A binder at this site has to cover greasy side chains while accommodating the charges among them. The target, a DUF7662 domain-containing protein from Phenylobacterium sp., presents helices and a loop in which tyrosine, leucine and isoleucine lie beside acids, bases and a histidine.

Target sequence: MGKYDPLRAYLRRKRGEPVELSFDDLERILHALLPKGAQHHDWWSNDVADDAKTVQHHAWLDAGYEATLLPGERVSFRRRSPPA

Starting antibody Fv: VH: QVQLVQSGAEVKKPGSSVKVSCKASGGNFKFEHFSWVRQAPGQGLEWMGWILFVLGTTNYAQKFQGRVIITADESSNTAYMELNSLKSEDTAVYYCAKHLFVKSYGKGMTYTDLIDIWGQGTMVTVSS VL: DIVLTQTPLSLPVSLGDQASISCRSSQSLQDSDGNNALHWYLQKPGQSPKLLIYKASDRASGVPDRFSGSGSGTDFTLKISRVEAEDLGVYFCSQSYDVNNITFGAGTKLELK

Predicted complex (target, then binder):
Amino acid sequence: MGKYDPLRAYLRRKRGEPVELSFDDLERILHALLPKGAQHHDWWSNDVADDAKTVQHHAWLDAGYEATLLPGERVSFRRRSPPA
Amino acid sequence: QVQLVQSGAEVKKPGSSVKVSCKASGGNFKFEHFSWVRQAPGQGLEWMGWILFVLGTTNYAQKFQGRVIITADESSNTAYMELNSLKSEDTAVYYCAKHLFVKSYGKGMTYTDLIDIWGQGTMVTVSS
Amino acid sequence: DIVLTQTPLSLPVSLGDQASISCRSSQSLQDSDGNNALHWYLQKPGQSPKLLIYKASDRASGVPDRFSGSGSGTDFTLKISRVEAEDLGVYFCSQSYDVNNITFGAGTKLELK
């Protein structure tokens, strides 16, 4: 029942399709505010070692996605690797 | 303009079930929360539960846990409320309602979630 | 459950009167930033409820300025400075401090003498 589990659930339903969400969309999915750190690209990093993962990285990485912070408080989620 | 249009009145016997629909239009409802609230004749308002439209995740008032099922169909912008094992005390107008999320800034940042726009209501009468 | 107690339950008025309705909560509705998750709705005869005031004092879109909300913590008041015929109906306070257990007051019927 982690704070970011609803985002993981949402992304899993998308099954690798590209997803773009605003911070407002994300906060509605989470039923909680994003932290101030989410304004920085590092918070959305995809290249974290498993032992350095924070709870938010599990939300998109475990769903098979990579996140990219976009201008205007938006986030792009794309499949980590192309289908075979 | 956001509008919520509910299914028509129903007459039911005790022990049966009812399923009321609520079609939303005039906005993007993917990430919205919707509540169901009922009002017995001449009485006040009673919150039954909410649903997050896109995920179908729900939270039910304790009084209705085990008897109410709230669902949503994203493709048709329609939410549903099913109430099982009906009793005469369940005679009421049933409302669907869309939430409004409001961010507030002060010493820190918080948000307030509240019921905003209501459907027209659906009368459900339970009688022998 | 957070219990909201409205007084009075019936408020007879003449048009043009000032009206005042109280809502008392069994626990504080104030968050750490001082915001109060207390809201007011009007249900006119034969209609659905409509949002009037949210966060204790903020008027919803299209709500005339003769409606004002005040209070904090456990004690809240809705005032109507000059009652008009379109204001008649039942007023409910509601809390969303606990978003997983929203509750309503019993209602105050504003009616002509």
């Amino acid at each position: 029942m982690g704070k970011y589990d609803p985002l993981r659930a949402y992304l899993r339903r998308k099954r690798g399709e590209p997803v773009e969400l605003s911070f407002d969309d994300l906060e509605r999915i989470l039923h909680a505010l994003l932290p101030k750190g989410a304004q920085h690209h590092d918070w959305w990093s995809n290249d974290v070692a498993d032992d350095a993962k924070t709870v938010q990285h599990h939300a998109w990485l475990d769903a098979g996605y990579e996140a990219t912070l976009l201008p205007g408080e938006r986030v792009s989620f794309r499949r980590r690797s192309p289908p075979a | 303009q956001v509008q919520l249009v509910q299914s028509g009145a129903e007459v039911k016997k005790p022990g049966s079930s009812v399923k009321v629909s609520c079609k939303a239009s005039g906005g993007n409802f993917k990430f919205e929360h919707f509540s169901w609230v009922r009002q017995a004749p001449g009485q006040g308002l009673e919150w039954m539960g909410w649903i997050l439209f896109v995920l179908g995740t729900t939270n039910y008032a304790q009084k209705f846990q085990g008897r109410v099922i709230i669902t949503a169909d994203e493709s048709s912008n329609t939410a549903y409320m099913e109430l099982n094992s009906l009793k005469s005390e369940d005679t009421a107008v049933y409302y669907c309602a869309k939430h409004l999320f409001v961010k507030s800034y002060g010493k820190g940042m918080t948000y307030t979630d509240l019921i905003d726009i209501w459907g027209q209501g659906t009368m459900v009468t339970v009688s022998s | 459950d957070i219990v909201l107690t409205q007084t009075p339950l019936s408020l007879p008025v003449s048009l043009g009167d000032q009206a005042s309705i109280s809502c008392r909560s069994s626990q504080s509705l104030q968050d750490s930033d001082g915001n109060n998750a207390l809201h007011w709705y009007l249900q006119k005869p034969g209609q659905s409820p409509k949002l009037l005031i949210y966060k204790a004092s903020d008027r919803a879109s299209g709500v005339p300025d003769r409606f004002s909300g005040s209070g904090s913590g456990t004690d809240f008041t809705l005032k109507i400075s000059r009652v008009e015929a379109e204001d008649l109906g039942v007023y409910f306070c509601s809390q969303s401090y606990d978003v997983n257990n929203i509750t309503f007051g019993a209602g105050t019927k504003l009616e002509l003498k």

Every structure and outcome here came from computer prediction, not from experiment. Numbering runs sequentially along each chain.

At the start, heavy-chain CDR-H1 and CDR-H2 lay against the target's helices, while CDR-H3 met the loop around target His31, helped by light-chain Val99. Each step was compared with the template, meaning the best design so far.

The first step, heavy-chain Asp113Gln, was expected to give a weaker binder. The CDR-H3 aspartate had hydrogen-bonded to target His31, and with the longer, neutral glutamine the complex could not be modelled confidently. A short carboxylate may suit that histidine better, but this remained an inference.

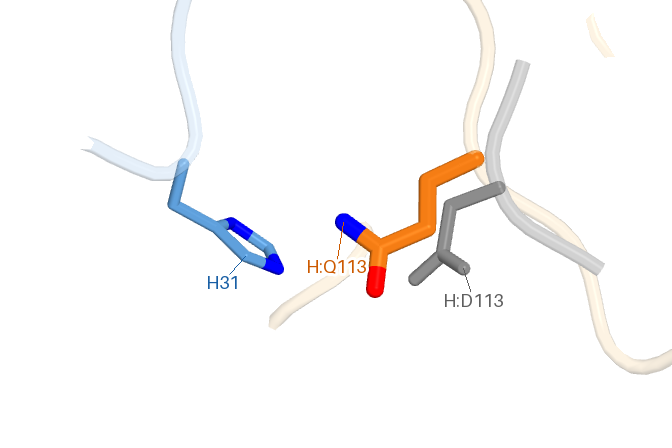
Heavy-chain Asp113Gln beside target His31, with the old side chain gray, the new one orange and target residues blue. The close-ups each come from a single predicted structure, whose polar contacts are dashed; the text goes by what most predictions agree on, which may be fewer bonds.

Heavy-chain Lys30Glu produced a stronger predicted binder and became the template. In CDR-H1, the lysine had touched and hydrogen-bonded to target Tyr10, but held its positive charge near target Lys14. Glutamate kept the hydrogen bond and formed a salt bridge with Lys14, probably turning repulsion into attraction.

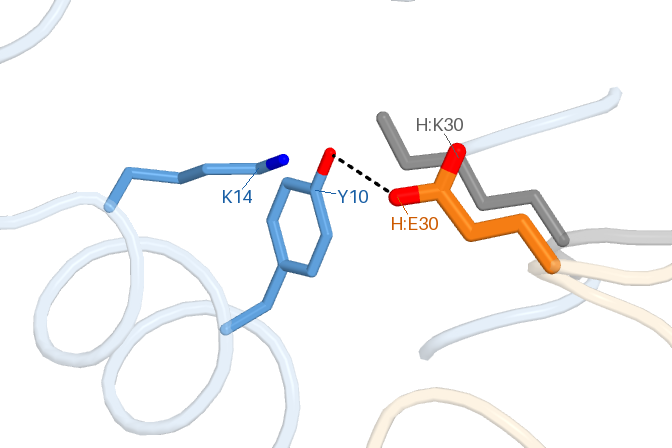
Heavy-chain Lys30Glu with target Tyr10 and Lys14.

With heavy-chain Lys103His, binding was expected to weaken. This CDR-H3 lysine had formed salt bridges with target Asp24 and Glu27 and rested against target Leu33. Histidine, shorter and mostly uncharged, managed only a hydrogen bond to Glu27, suggesting that the acidic pair needed both reach and charge.

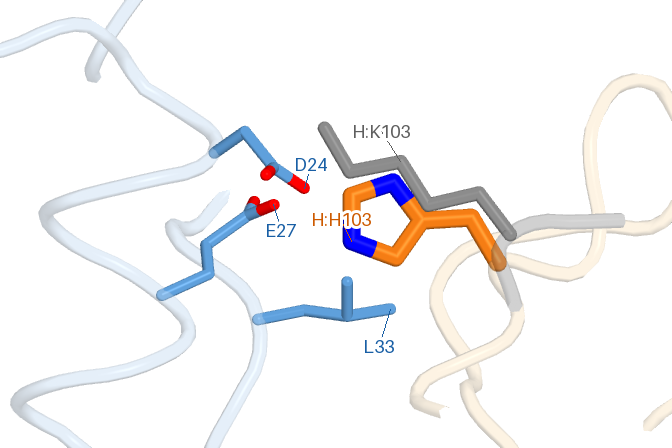
Heavy-chain Lys103His with target Asp24, Glu27 and Leu33.

Pairing heavy-chain Phe31Leu with Asp113Gln also made a weaker predicted binder. The CDR-H1 phenylalanine had nestled among target Tyr10, Leu21, Asp25, Arg28 and Ile29, and the smaller leucine no longer reached Leu21. Heavy-chain Gln113 kept the hydrogen bond to target His31, while heavy-chain Tyr111 traded contact with His31 for target Glu27. Either edit could have contributed to the decline.

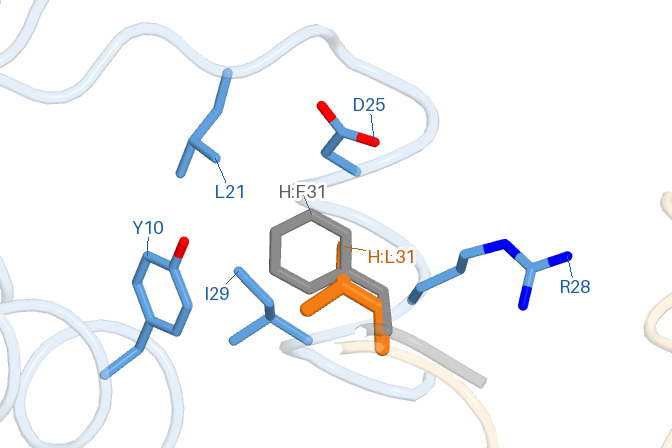
Heavy-chain Phe31Leu with target Tyr10, Leu21, Asp25, Arg28 and Ile29.

Heavy-chain Leu52Pro was expected to be a far weaker binder. The CDR-H2 leucine had only grazed target Arg28 and Ile29, yet proline left the docking uncertain. Proline restricts the backbone and removes its amide hydrogen, so it may have disturbed the loop's shape.

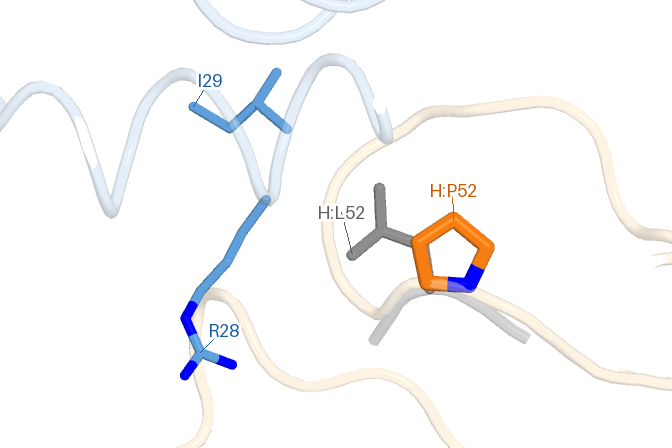
Heavy-chain Leu52Pro near target Arg28 and Ile29.

The combination of heavy-chain Glu32Tyr and Asp113Tyr left predicted binding about the same, and the template stayed. In CDR-H1, Tyr32 lay against target Arg28 in place of a salt bridge. Heavy-chain Tyr113 exchanged the hydrogen bond to target His31 for packing, and hydrogen-bonded to the backbone of target Glu27. Heavy-chain His33 also gained a hydrogen bond to His31, so new contacts may have offset those lost.

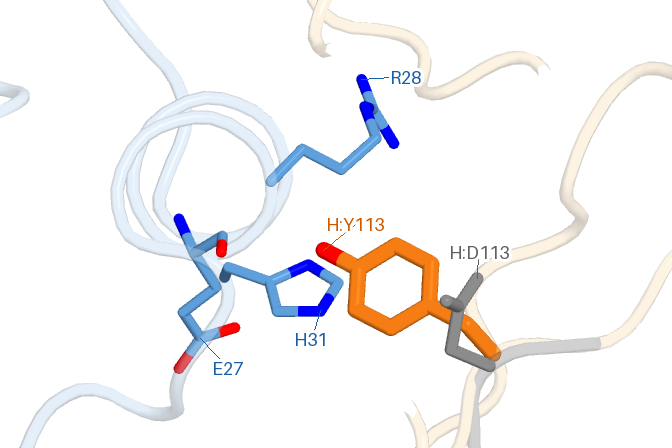
Heavy-chain Asp113Tyr with target Glu27, Arg28 and His31.

A weaker binder was predicted for heavy-chain Tyr111Phe together with Asp113Gln. The CDR-H3 tyrosine had covered target His31 and Leu33, and phenylalanine added target Ala32. Glutamine still hydrogen-bonded to His31 and also leaned on it. These contacts did not explain the decline, although Asp113Gln had already fared poorly alone.

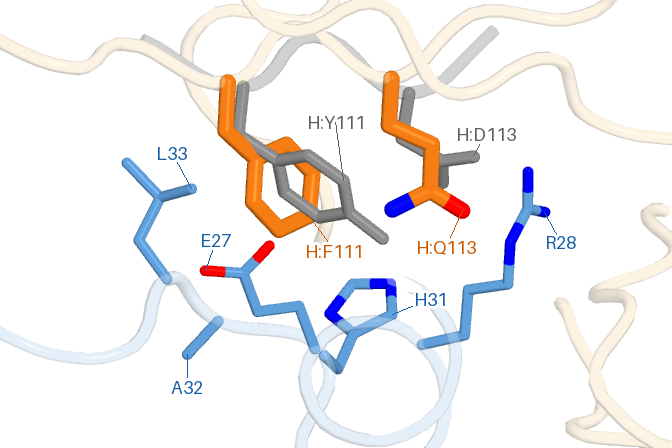
Heavy-chain Tyr111Phe and Asp113Gln with target Glu27, Arg28, His31, Ala32 and Leu33.

Heavy-chain Tyr111Val was expected to bind more weakly too. Valine kept the contact with target Leu33 but lost target His31, presumably because it was too short to span both as the ring had.

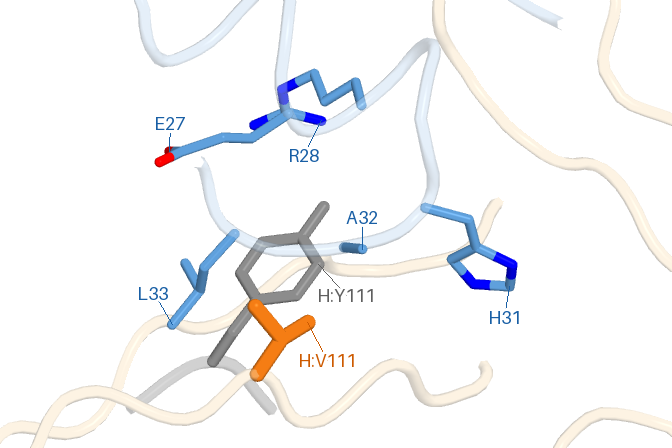
Heavy-chain Tyr111Val with target Glu27, Arg28, His31, Ala32 and Leu33.

Next came heavy-chain Leu52Tyr, a weaker binder by prediction. Tyrosine made firmer contact with target Ile29 than leucine had, so extra contact alone was no benefit. The ring may have fitted poorly within CDR-H2.

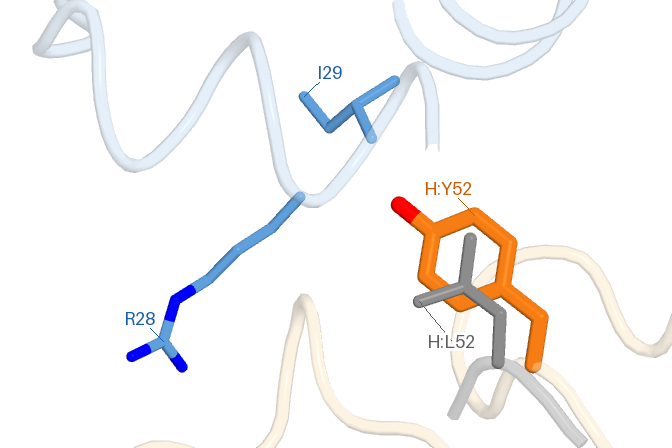
Heavy-chain Leu52Tyr with target Arg28 and Ile29.

For heavy-chain Leu52Ile, predicted binding fell sharply. No reliable arrangement of the complex emerged, and leucine's faint contact with target Arg28 and Ile29 could hardly explain that. Isoleucine is the same size but branches nearer the backbone. Taken with proline and tyrosine, this suggested that the loop depended on leucine's particular shape.

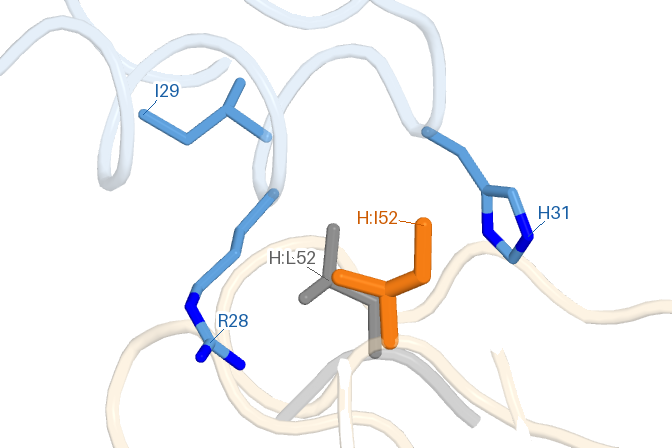
Heavy-chain Leu52Ile near target Arg28, Ile29 and His31.

Heavy-chain Trp50Phe was expected to bind about as well as the template and was not kept. Both rings at this CDR-H2 position touched target His31, so the smaller one apparently sufficed.

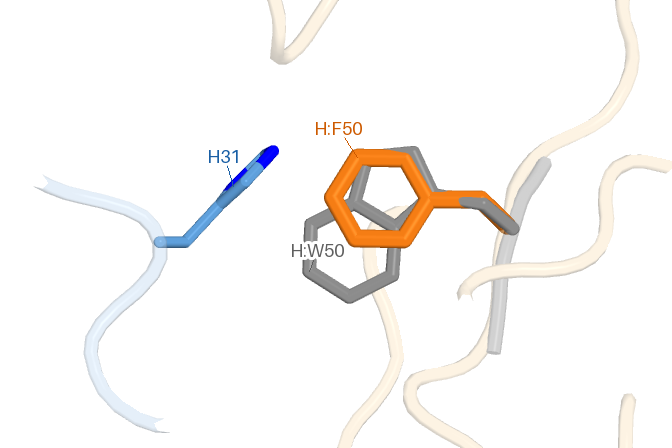
Heavy-chain Trp50Phe with target His31.

The step combining heavy-chain Tyr111Phe and Ile115Leu yielded a stronger predicted binder, and both edits entered the template. Phenylalanine retained target His31 and Leu33 and added target Glu27 and Ala32. Neither isoleucine nor leucine at CDR-H3 position 115 touched the target consistently. Broader coverage by the ring or a subtle change in the loop could have helped, but neither edit was tested alone.

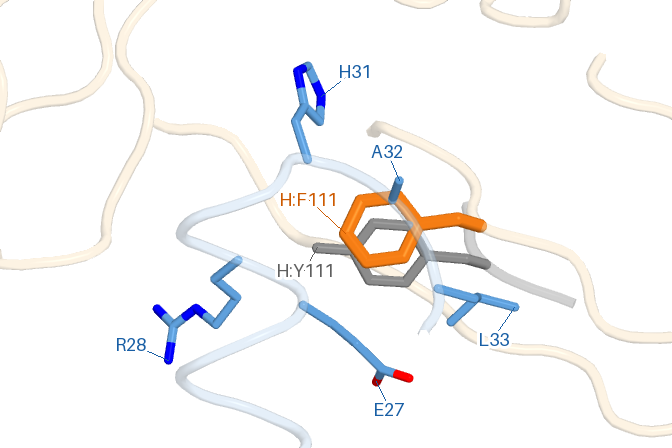
Heavy-chain Tyr111Phe with target Glu27, Arg28, His31, Ala32 and Leu33.

Heavy-chain Phe31Tyr lowered the expected binding strength. Tyrosine kept all of phenylalanine's neighbors and added a hydrogen bond to target Tyr10, so the contacts showed no obvious fault. Burying a hydroxyl near target Leu21 and Ile29 may have cost more than that bond repaid.

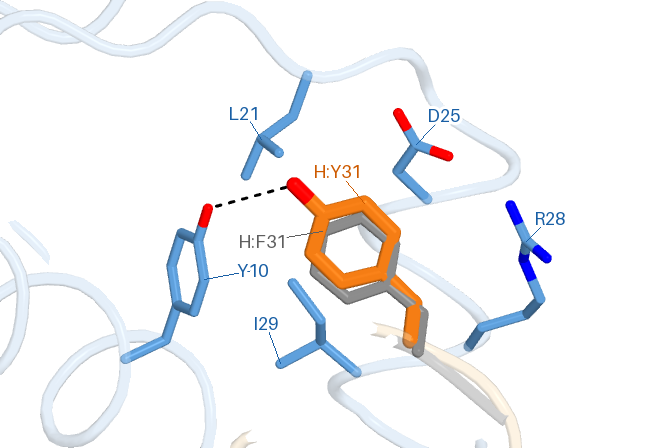
Heavy-chain Phe31Tyr with target Tyr10, Leu21, Asp25, Arg28 and Ile29.

Predicted binding was essentially unchanged by heavy-chain Glu32Gln, which was not carried forward. The salt bridge to target Arg28 dwindled to a glancing contact. As with the earlier pair of tyrosines, the design tolerated its loss, suggesting that this bridge contributed little.

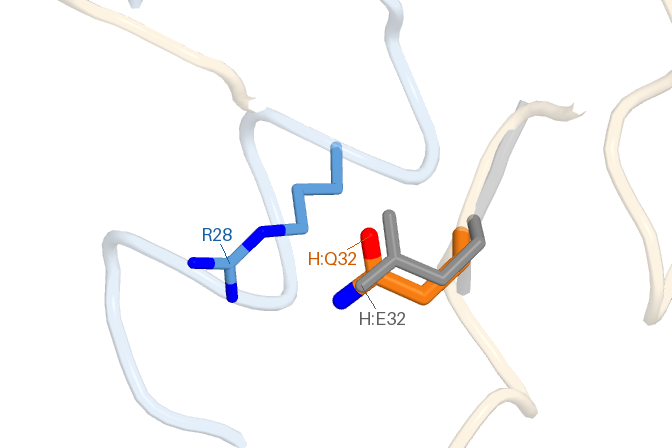
Heavy-chain Glu32Gln with target Arg28.

With heavy-chain Leu55Asp, a far weaker binder was expected. The CDR-H2 leucine had sat against target Pro6, Ala9 and Tyr10, whereas aspartate held no lasting contact. A carboxylate is costly to strip of water and probably gained nothing from this largely nonpolar patch.

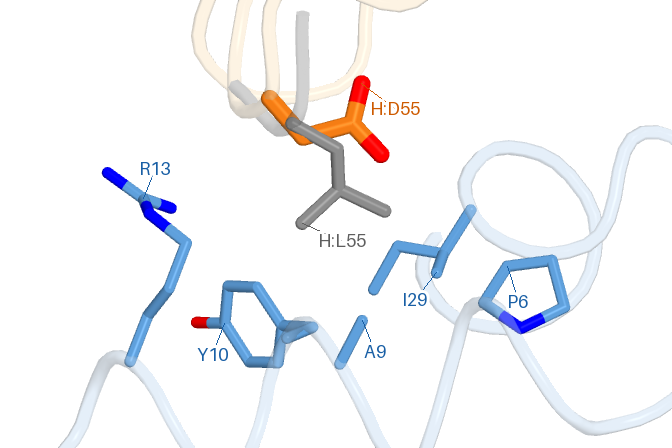
Heavy-chain Leu55Asp with target Pro6, Ala9, Tyr10, Arg13 and Ile29.

Heavy-chain Leu55Val likewise caused a large drop in predicted binding. Valine still touched target Ala9 and Tyr10 but fell short of target Pro6. Being hydrophobic was apparently not enough without leucine's length and shape.

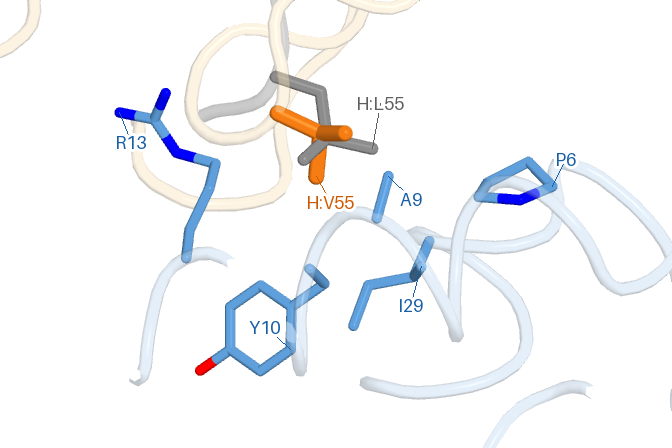
Heavy-chain Leu55Val with target Pro6, Ala9, Tyr10, Arg13 and Ile29.

Heavy-chain Leu100Phe was expected to be a stronger binder and became the template. Neither side chain at this CDR-H3 position made steady contact with the target. However, heavy-chain Tyr105 now lay against target Leu33 and Lys36 and hydrogen-bonded to the backbone of target Leu34. The phenylalanine may have acted indirectly, by repositioning the loop.

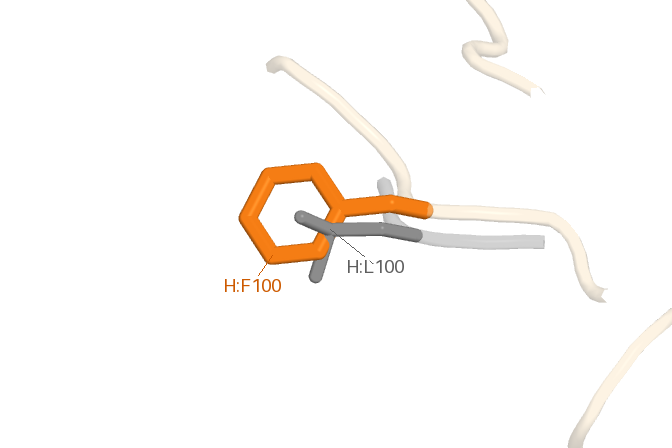
Heavy-chain Leu100Phe, with no target residue close enough to be drawn.

Combining heavy-chain Val54Trp and Phe111Leu gave a weaker predicted binder. In CDR-H2, tryptophan kept valine's contact with target Tyr10 and its backbone hydrogen bond to target Arg13, and added packing against Arg13 and target Lys14. Heavy-chain Leu111 still touched target His31, Ala32 and Leu33. Despite some gains elsewhere, heavy-chain Tyr105 and Gly106 lost their hold on target Lys36, and Tyr105 its bond to target Leu34. That loosening may explain the decline, but could not be assigned to either edit.

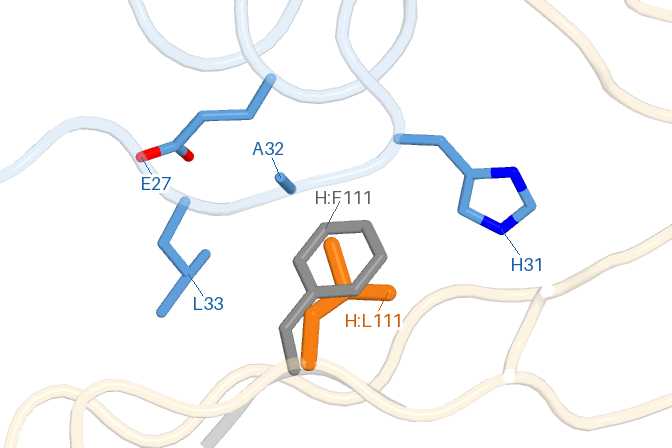
Heavy-chain Phe111Leu with target Glu27, His31, Ala32 and Leu33.

The best design overall carried heavy-chain Lys30Glu, Leu100Phe, Tyr111Phe and Ile115Leu. It had a confidently modelled interface and was expected to be a far stronger binder than the starting antibody.

Final design: VH: QVQLVQSGAEVKKPGSSVKVSCKASGGNFEFEHFSWVRQAPGQGLEWMGWILFVLGTTNYAQKFQGRVIITADESSNTAYMELNSLKSEDTAVYYCAKHFFVKSYGKGMTFTDLLDIWGQGTMVTVSS VL: DIVLTQTPLSLPVSLGDQASISCRSSQSLQDSDGNNALHWYLQKPGQSPKLLIYKASDRASGVPDRFSGSGSGTDFTLKISRVEAEDLGVYFCSQSYDVNNITFGAGTKLELK

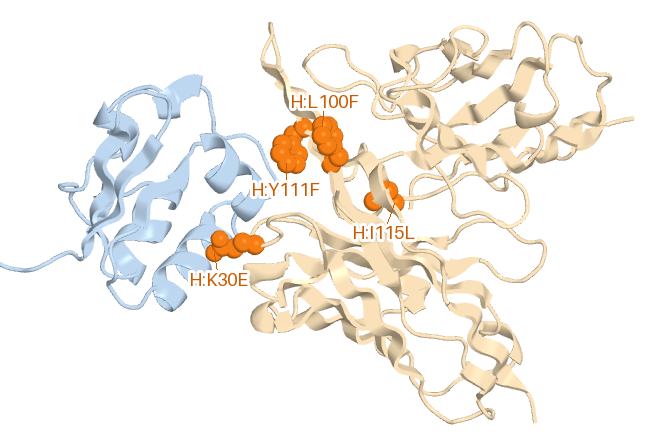
The final complex, with the target pale blue, the binder pale orange and side chains that differ from the start as orange spheres.

On the target's helices, the predictions favored closely fitting hydrophobes: heavy-chain Phe31 among target Tyr10, Leu21 and Ile29, and heavy-chain Leu55 against target Pro6, Ala9 and Tyr10. Along the target's loop, they favored an aromatic ring at heavy-chain 111 across His31 and Leu33, with heavy-chain Asp113 bonded to His31 and Tyr105 reaching toward Lys36.

Among the charges, they favored heavy-chain Lys103 facing target Asp24 and Glu27. Glutamate was preferred to lysine at heavy-chain 30, although its bridge to target Lys14 was not among the final contacts. Heavy-chain positions 32 and 50 appeared more forgiving, while Leu52 and Phe100 mattered despite little or no direct contact.

The edits that the predictions disfavored were a hydroxyl on heavy-chain Phe31, a short or acidic side chain at 55, histidine at 103, valine at 111, glutamine at 113, and proline, isoleucine or tyrosine at 52.